The target is a thioesterase domain-containing protein from Chloroflexota, possibly a single domain of it.

Target sequence: MDKWPADLDPKALAQWVERHFDGTLMGLLGMQVIEVSKERAVVELPFHTGITTPSGHVHAGAMVSLADTSATFAAMAVSEPAVPLEEMPVAVSISSQIVGNVQEGTLRSESTVTHPGRTLMAVTTRITADGGKLLALVNSSHYIRPHSGIKEPT

Starting nanobody, numbered sequentially along the chain: QVQLVESGGGSVQAGGSLRLSCAASGSYNSLYAMGWFRQAPGKEREGVAALKLRSELEYYANSVKGRFTVSLDNAKNTVYLQMNSLKPEDTALYYCAARVGGGKKPLDPEDYDYWGQGTQVTVSA

Predicted structure:
Amino acid sequence: MDKWPADLDPKALAQWVERHFDGTLMGLLGMQVIEVSKERAVVELPFHTGITTPSGHVHAGAMVSLADTSATFAAMAVSEPAVPLEEMPVAVSISSQIVGNVQEGTLRSESTVTHPGRTLMAVTTRITADGGKLLALVNSSHYIRPHSGIKEPT
Amino acid sequence: QVQLVESGGGSVQAGGSLRLSCAASGSYNSLYAMGWFRQAPGKEREGVAALKLRSELEYYANSVKGRFTVSLDNAKNTVYLQMNSLKPEDTALYYCAARVGGGKKPLDPEDYDYWGQGTQVTVSA
Repeated sequence: MDKWPADLDPKALAQWVERHFDGTLMGLLGMQVIEVSKERAVVELPFHTGITTPSGHVHAGAMVSLADTSATFAAMAVSEPAVPLEEMPVAVSISSQIVGNVQEGTLRSESTVTHPGRTLMAVTTRITADGGKLLALVNSSHYIRPHSGIKEPT
Repeated sequence: QVQLVESGGGSVQAGGSLRLSCAASGSYNSLYAMGWFRQAPGKEREGVAALKLRSELEYYANSVKGRFTVSLDNAKNTVYLQMNSLKPEDTALYYCAARVGGGKKPLDPEDYDYWGQGTQVTVSA
């Protein structure tokens, strides 16, 4: 099991996180992690037709998935520490307002923890297009599992 | 649409070095990753190295780790493959490839959307 590393700089931590995306939803959609730090998490999703609706615009669910991803790692980065990835915070509420869309370029999702509670963390996420156009505002709550020392099944 | 042009292939003796280049044009800014693949006569095409363009995360086949390095020059929209300590078994046609979306494995040729024409690398004993 891979534990959250304690002392990586934000880019190195982002690359460590992204290594775990291969074969997951995040990897299948093509998300790339740009920064993970106590200040924020930044995840990017390059546009491609595999994330679109039949209209050729980005599916709202792809934006929600992107926001959930960056928000989860923002919450994990401010959590007390060194837990396995399978104990990462779990989204229990996601509320989005989709206010724009694109058919090219890259979607950038930036998440910051607005309330770092012991049990629930509140996270705010902004998704923007190239040049800074706002695409979505997302607020989410993430459940922080109590660390129990549960051993991995064999 | 993306067009990929490889260069830098050639013949060297074992232990030598070559540097391959792949210039990308078209919709480069929307690409997820670029990679290098090779095919020796009578063998299937196999992944060599790949680079995710935004995060710069690198992947290498076990057979080339420590000898080959992939790199990106954003200013020239160009990906390089530096090949050191070359062996005769590295002899192959080397392809540059690019992908717009994610996939299951970074070095799986079935996950790549655009391909160059290939450049020959020959390593003599």

All structures and binding effects described here were predicted by computation, and none was measured.

## Round 1: Y59G

The binder's Y59, in CDR2, lay against target D22 and hydrogen-bonded to it. The model predicted improved binding for Y59G, which became the working design.

G59 made no lasting contact, and the binder's K52 lost its salt bridge to D22. Meanwhile S30, in CDR1, gained a hydrogen bond to the backbone of target G105. Removing the ring may have let the binder settle differently, though the contacts do not fully explain the gain.

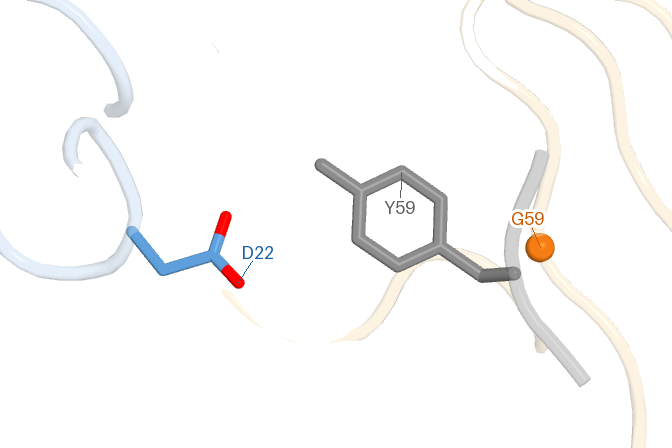
Y59G beside target D22, with the old side chain gray, the new one orange and target residues blue, as in all close-ups. Each close-up shows one of several predicted models, with close polar atoms joined by dashes; the discussion ignores those that don't recur across predictions.

## Round 2: R54P/S55G/K104R

In CDR2, R54 formed a salt bridge with target E44, leaned on Q32 and made a backbone hydrogen bond to it. Its neighbor S55 hydrogen-bonded to target Q15, E18 and Q32, while K104 in CDR3 only grazed target L28. The variant was predicted to bind far more weakly than the working design and was dropped.

It could not be placed reliably on the target. Proline lacks both arginine's charge and a backbone NH, and glycine lacks serine's hydroxyl, so the polar network around target Q32 may have unraveled.

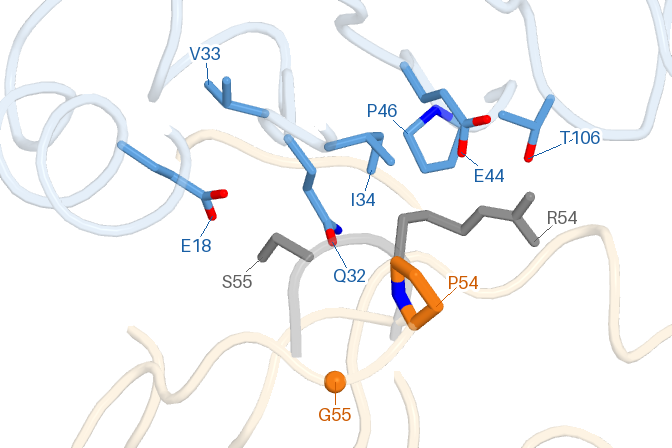
S55G and R54P laid onto the earlier pose, near target E18, Q32 and E44.

## Round 3: K52R/G102S/D111E

The binder's K52, in CDR2, paired with target E18 and rested against Q32. In CDR3, G102 skimmed target G27 through G30 and H48, and D111 had no persistent contact. Predicted affinity was gained with these mutations, and all three were carried forward.

R52 formed salt bridges with both E18 and D22, plausibly because its broad guanidinium group can span neighboring carboxylates. S102 hydrogen-bonded to the backbone of target G27 and L28, while the binder's G103 lost its backbone bond to G27. E111 stayed out of contact. Either new interaction could have contributed.

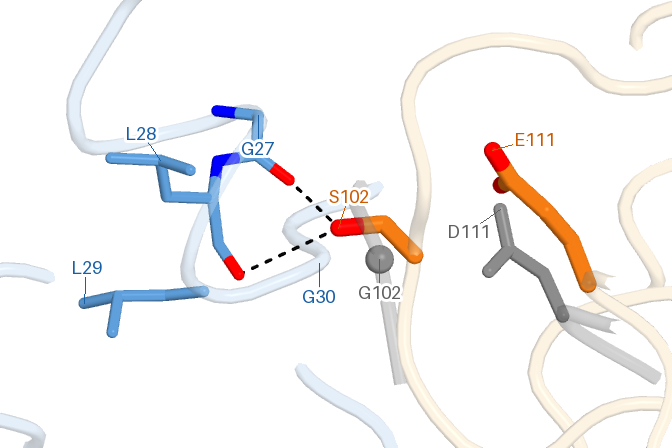
G102S and D111E, with target G27, L28, L29 and G30.

## Round 4: R52Q/G101Q/S102Q

The binder's R52 bridged target E18 and D22, G101 brushed H48, and S102 bonded to the backbone of G27 and L28. With glutamine at all three positions, modelled binding moved sharply downward, and the variant was discarded.

No dependable binding mode emerged. Glutamine cannot supply the charge for the acidic pair, and the longer side chains may also have crowded CDR3.

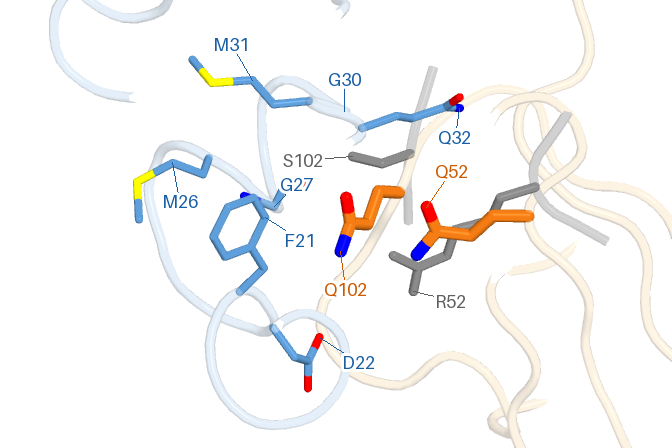
S102Q and R52Q near target D22, G27, G30 and Q32.

## Round 5: S55Y

The binder's S55 used its backbone to bond with target Q15 and Q32, and made further hydrogen bonds to E18 and Q32. With S55Y introduced, predicted affinity fell steeply, so serine stayed.

The model found no convincing complex. This single mutation suggests a snug polar site, where a phenol ring would be too large and would hold its hydroxyl too far out to replace serine's.

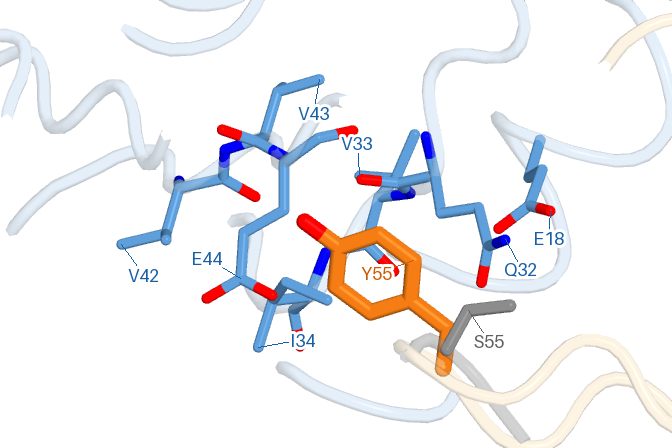
S55Y laid onto the earlier pose, near target E18, Q32, V33 and I34.

## Round 6: G101P

G101, in the binder's CDR3, made only glancing contact with target H48. The model predicted severely impaired binding for G101P, which was rejected.

The binder's placement became uncertain, and so faint a contact hardly explains that. CDR3 may need a backbone conformation that glycine allows and proline's ring forbids.

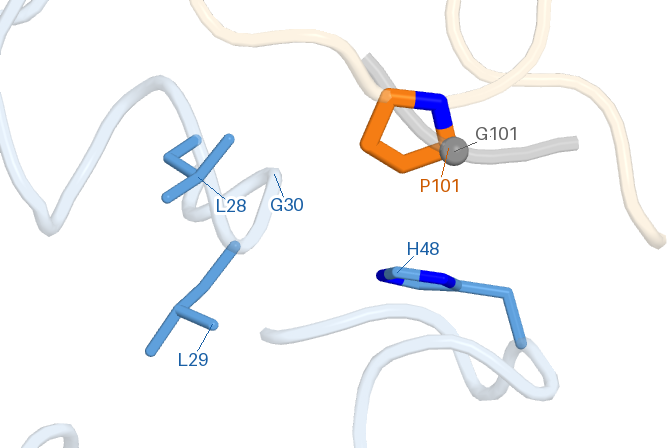
G101P near target L28, L29, G30 and H48.

## Round 7: L31F/Y32R/S55L

In CDR1, L31 lightly touched target P46, while Y32 lay against target G30 and Q32 and made a backbone hydrogen bond to the latter. CDR2's S55 held its bonds to target Q15, E18 and Q32. This variant was expected to bind much more weakly than the working design and was not kept.

Its position on the target was unresolved. Leucine brought nonpolar bulk to the site that had not tolerated tyrosine, which might suffice, although losing the Y32 ring could also have mattered.

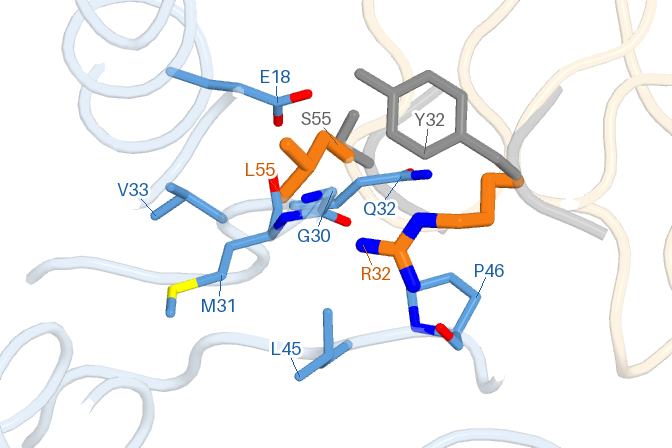
S55L and Y32R laid onto the earlier pose, near target E18, G30, Q32 and P46.

## Round 8: R54K

The binder's R54 lay along target Q32 and T106, with a backbone bond to Q32 and a salt bridge to E44. A great deal of predicted affinity was lost with R54K, and arginine was retained.

No trustworthy arrangement was found even though the charge was preserved. The site probably depends on arginine's reach and flat guanidinium group, which offers a packing face and hydrogen-bond geometry that lysine lacks.

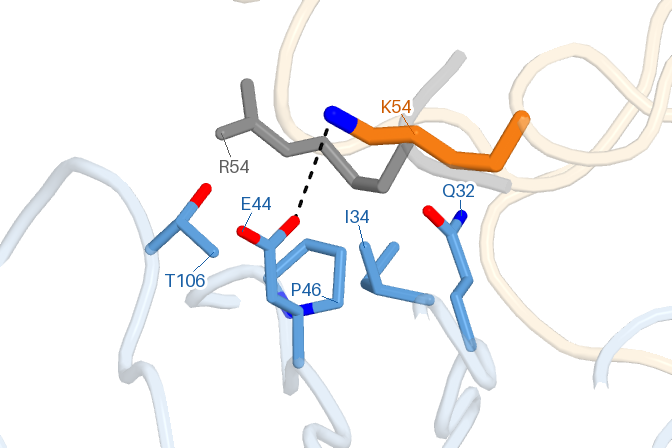
R54K among target Q32, I34, E44, P46 and T106.

## Round 9: V100T

V100, in the binder's CDR3, sat against target H48. Per the model, binding after V100T moved neither clearly up nor down, and the working design kept valine.

T100 touched H48 only lightly. Threonine has nearly the same branched shape, and the looser contact apparently cost little.

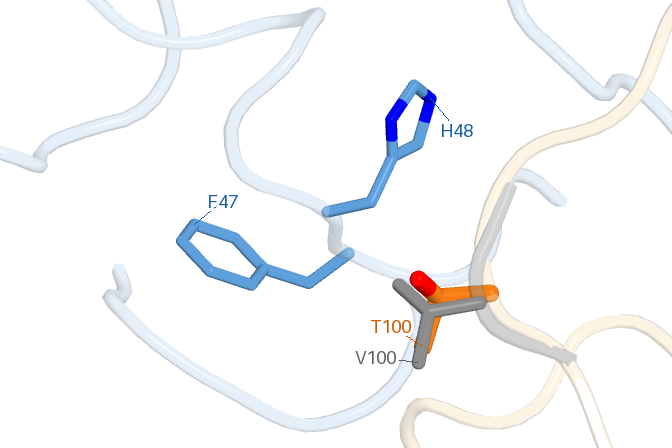
V100T beside target F47 and H48.

## Round 10: Y32R/L57W/S102L

The binder's Y32 covered target G30 and Q32, and S102 bonded to the backbone of G27 and L28. L57, in CDR2, nestled against Q15, E18 and R19 on a target helix. With these mutations, computed affinity fell a long way, and none was adopted.

The variant had no well-defined position on the target. Tryptophan and leucine both added bulk at close contacts, and arginine removed an aromatic face, so the cause could not be narrowed down.

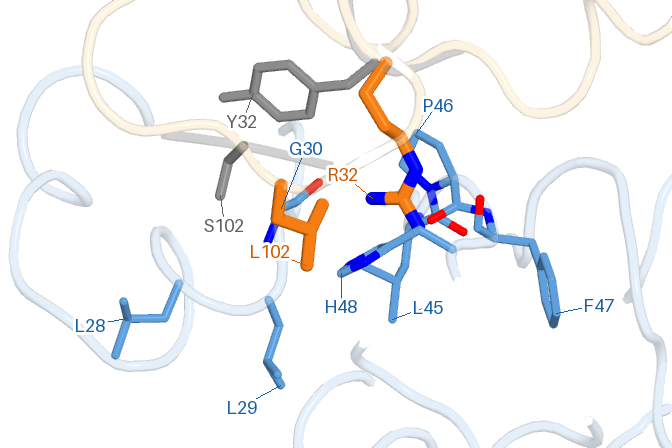
S102L and Y32R laid onto the earlier pose, near target L28, L29, G30 and P46.

## Round 11: L53V/L57Y/S102D

The binder's L53, in CDR2, just reached target Q32, L57 rested on Q15, E18 and R19, and S102 bonded to the backbone of G27 and L28. The model predicted greatly impaired binding for the combination, which was set aside.

It yielded no credible complex. Aspartate may have been repelled by the target's backbone carbonyls, or tyrosine may have fitted the helix poorly, but neither was tested alone.

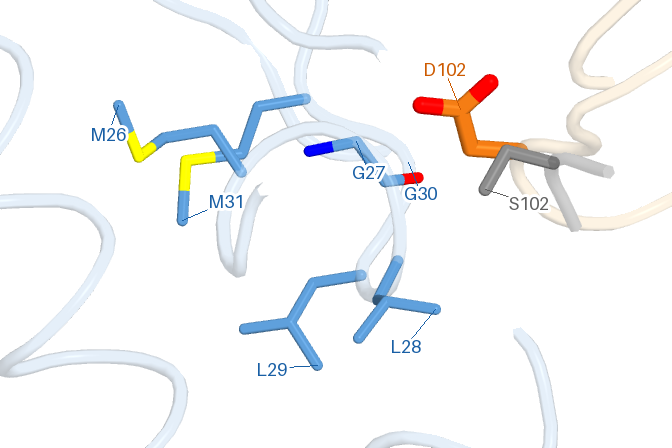
S102D laid onto the earlier pose, beside target M26 through M31.

## Round 12: R52G

The binder's R52 formed salt bridges with target E18 and D22. The R52G variant was predicted to bind far more weakly than the working design, so arginine remained.

The model could not settle on a bound arrangement. This isolated change showed that position 52 mattered in its own right, most likely because the acidic pair needs a long, positively charged partner.

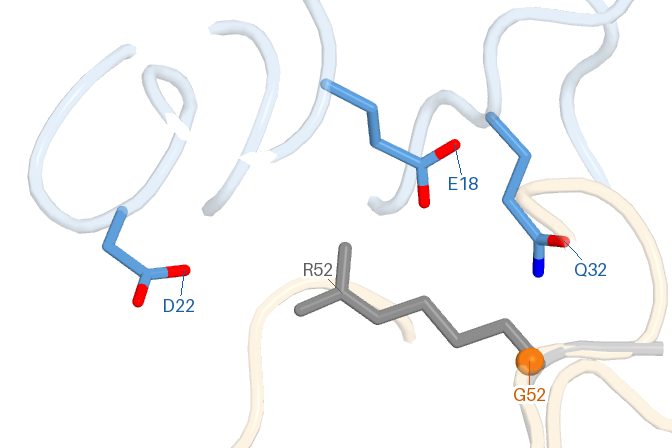
R52G laid onto the earlier pose, with target E18, D22 and Q32.

## Round 13: Y32N/R52Y/S102A

The binder's Y32 contacted target G30 and Q32, R52 paired with E18 and D22, and S102 bonded to the backbone of G27 and L28. Much predicted affinity was lost with these mutations, and the working design stood.

No reliable placement resulted. Given round 12, removing the charge at 52 could have been enough, leaving the effects of N32 and A102 unknown.

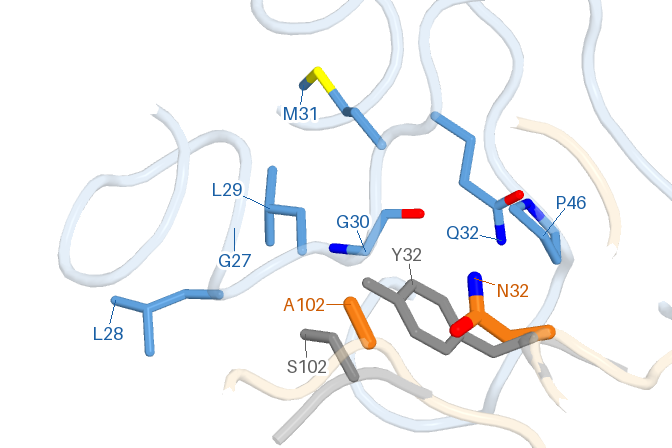
S102A and Y32N laid onto the earlier pose, near target G27, L28, G30 and Q32.

## Round 14: L31M/Y32G/S55N

The binder's L31 grazed target P46, Y32 lay over G30 and Q32, and S55 bonded to Q15, E18 and Q32. Modelled binding moved far downward after these mutations, and they were abandoned.

The complex was again poorly defined. Glycine stripped away the ring at 32, and asparagine, although polar, may have been too large for serine's site.

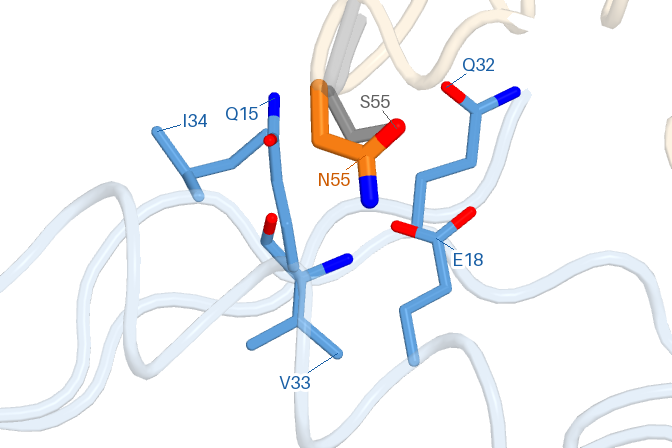
S55N laid onto the earlier pose, near target Q15, E18 and Q32.

## Round 15: Y28F/N29R/S102G

In CDR1, Y28 had no regular target contact, while N29 hydrogen-bonded to target D130 and, through the backbone, to T106. CDR3's S102 bonded to the backbone of target G27 and L28. With these mutations, predicted affinity rose, and the variant became the working design.

R29 kept the T106 bond, lay against target G105 and formed a salt bridge with D130, while F28 remained uninvolved. G102 only skimmed target G27 through G30, but the binder's G103 regained its backbone bond to G27. K104 also came to rest on target G23, and R54 against E44. The new charge pair and a reseated CDR3 were both plausible contributors, and serine at 102 was evidently dispensable in this combination.

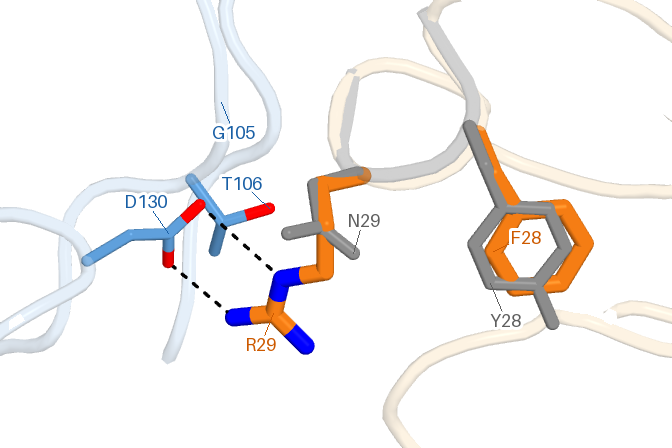
N29R and Y28F, with target G105, T106 and D130.

## Round 16: L57I/V100P/G103A

The binder's L57 contacted target Q15, E18 and R19, V100 sat against H48, and G103 made a backbone-to-backbone bond with G27. The model predicted impaired binding for this set, which was not carried forward.

I57 no longer reached R19, P100 only brushed H48, and A103 lost steady contact. The packing of R54 against target E44 and of K104 against G23 also disappeared. The decline may have reflected several small losses, including a CDR3 reshaped by more restrictive residues.

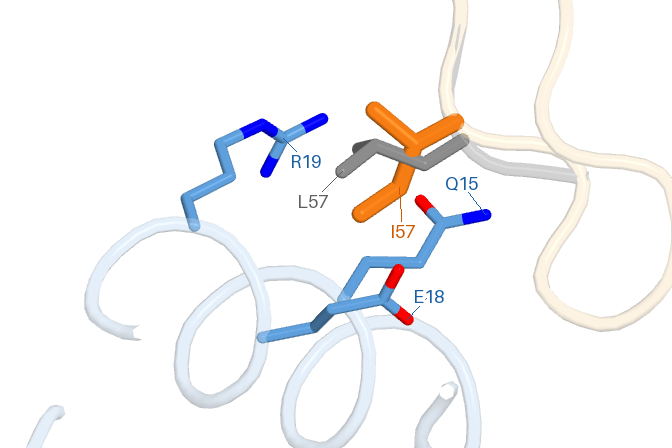
L57I against target Q15, E18 and R19.

## Round 17: R29V/R52Y/S55Q

The binder's R29 engaged target G105, T106 and D130, R52 bridged E18 and D22, and S55 bonded to Q15, E18 and Q32. The variant was predicted to bind much more weakly than the working design and was rejected.

It could not be positioned with confidence. Both arginines' charges were gone and position 55 was enlarged, so several causes were possible.

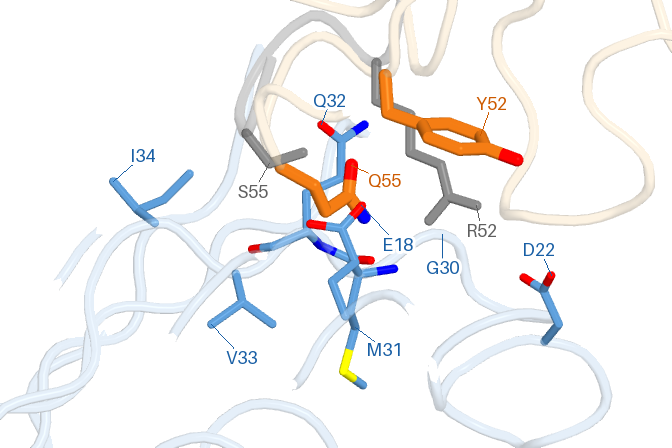
S55Q and R52Y laid onto the earlier pose, near target E18, D22 and Q32.

## What this target wants from a binder

The best design came from round 15 and carried Y28F/N29R/K52R/Y59G/D111E, with position 102 back at glycine. Its modelled interface was confident, and it was predicted to bind far better than the starting nanobody.

Final sequence: QVQLVESGGGSVQAGGSLRLSCAASGSFRSLYAMGWFRQAPGKEREGVAALRLRSELEGYANSVKGRFTVSLDNAKNTVYLQMNSLKPEDTALYYCAARVGGGKKPLDPEEYDYWGQGTQVTVSA

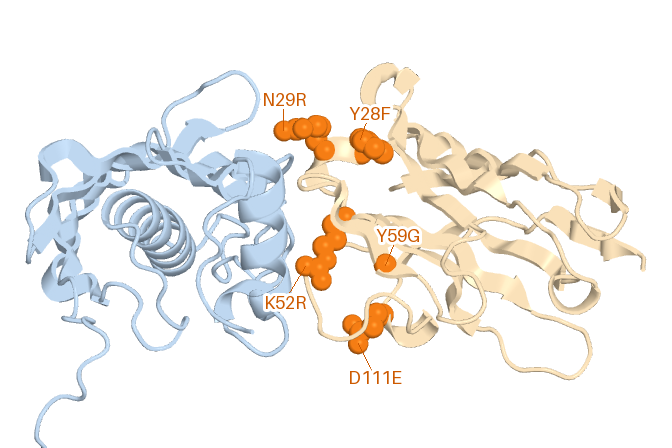
The final complex, with the target pale blue, the binder pale orange and side chains that differ from the start as orange spheres.

The predictions favor a CDR2 that meets the target's acidic and polar surface precisely. That means arginine at binder position 52 for target E18 and D22, arginine at 54 against Q32, E44 and T106, and a small serine at 55 among Q15, E18 and Q32. Single mutations supported each of these positions. The binder's E56 paired with target K11 but was never varied, and L57 against the helix was changed only in combinations, all predicted to bind less well.

In CDR1, the predictions favor arginine at 29 for target D130, S30 bonding to the G105 backbone, and an aromatic Y32 over G30 and Q32, although none was tested alone. In CDR3, they favor glycines at 101 and 103, glycine or serine at 102 beside target G27 through G30, and valine or threonine at 100 near H48. F28 and E111 came along with other mutations and showed no benefit of their own.

The changes to avoid, on these predictions, are removing the charge at 52, substituting lysine at 54, enlarging 55 and putting proline at 101. Not every contact needs preserving, since replacing Y59 with glycine gave up a hydrogen bond and still improved predicted binding.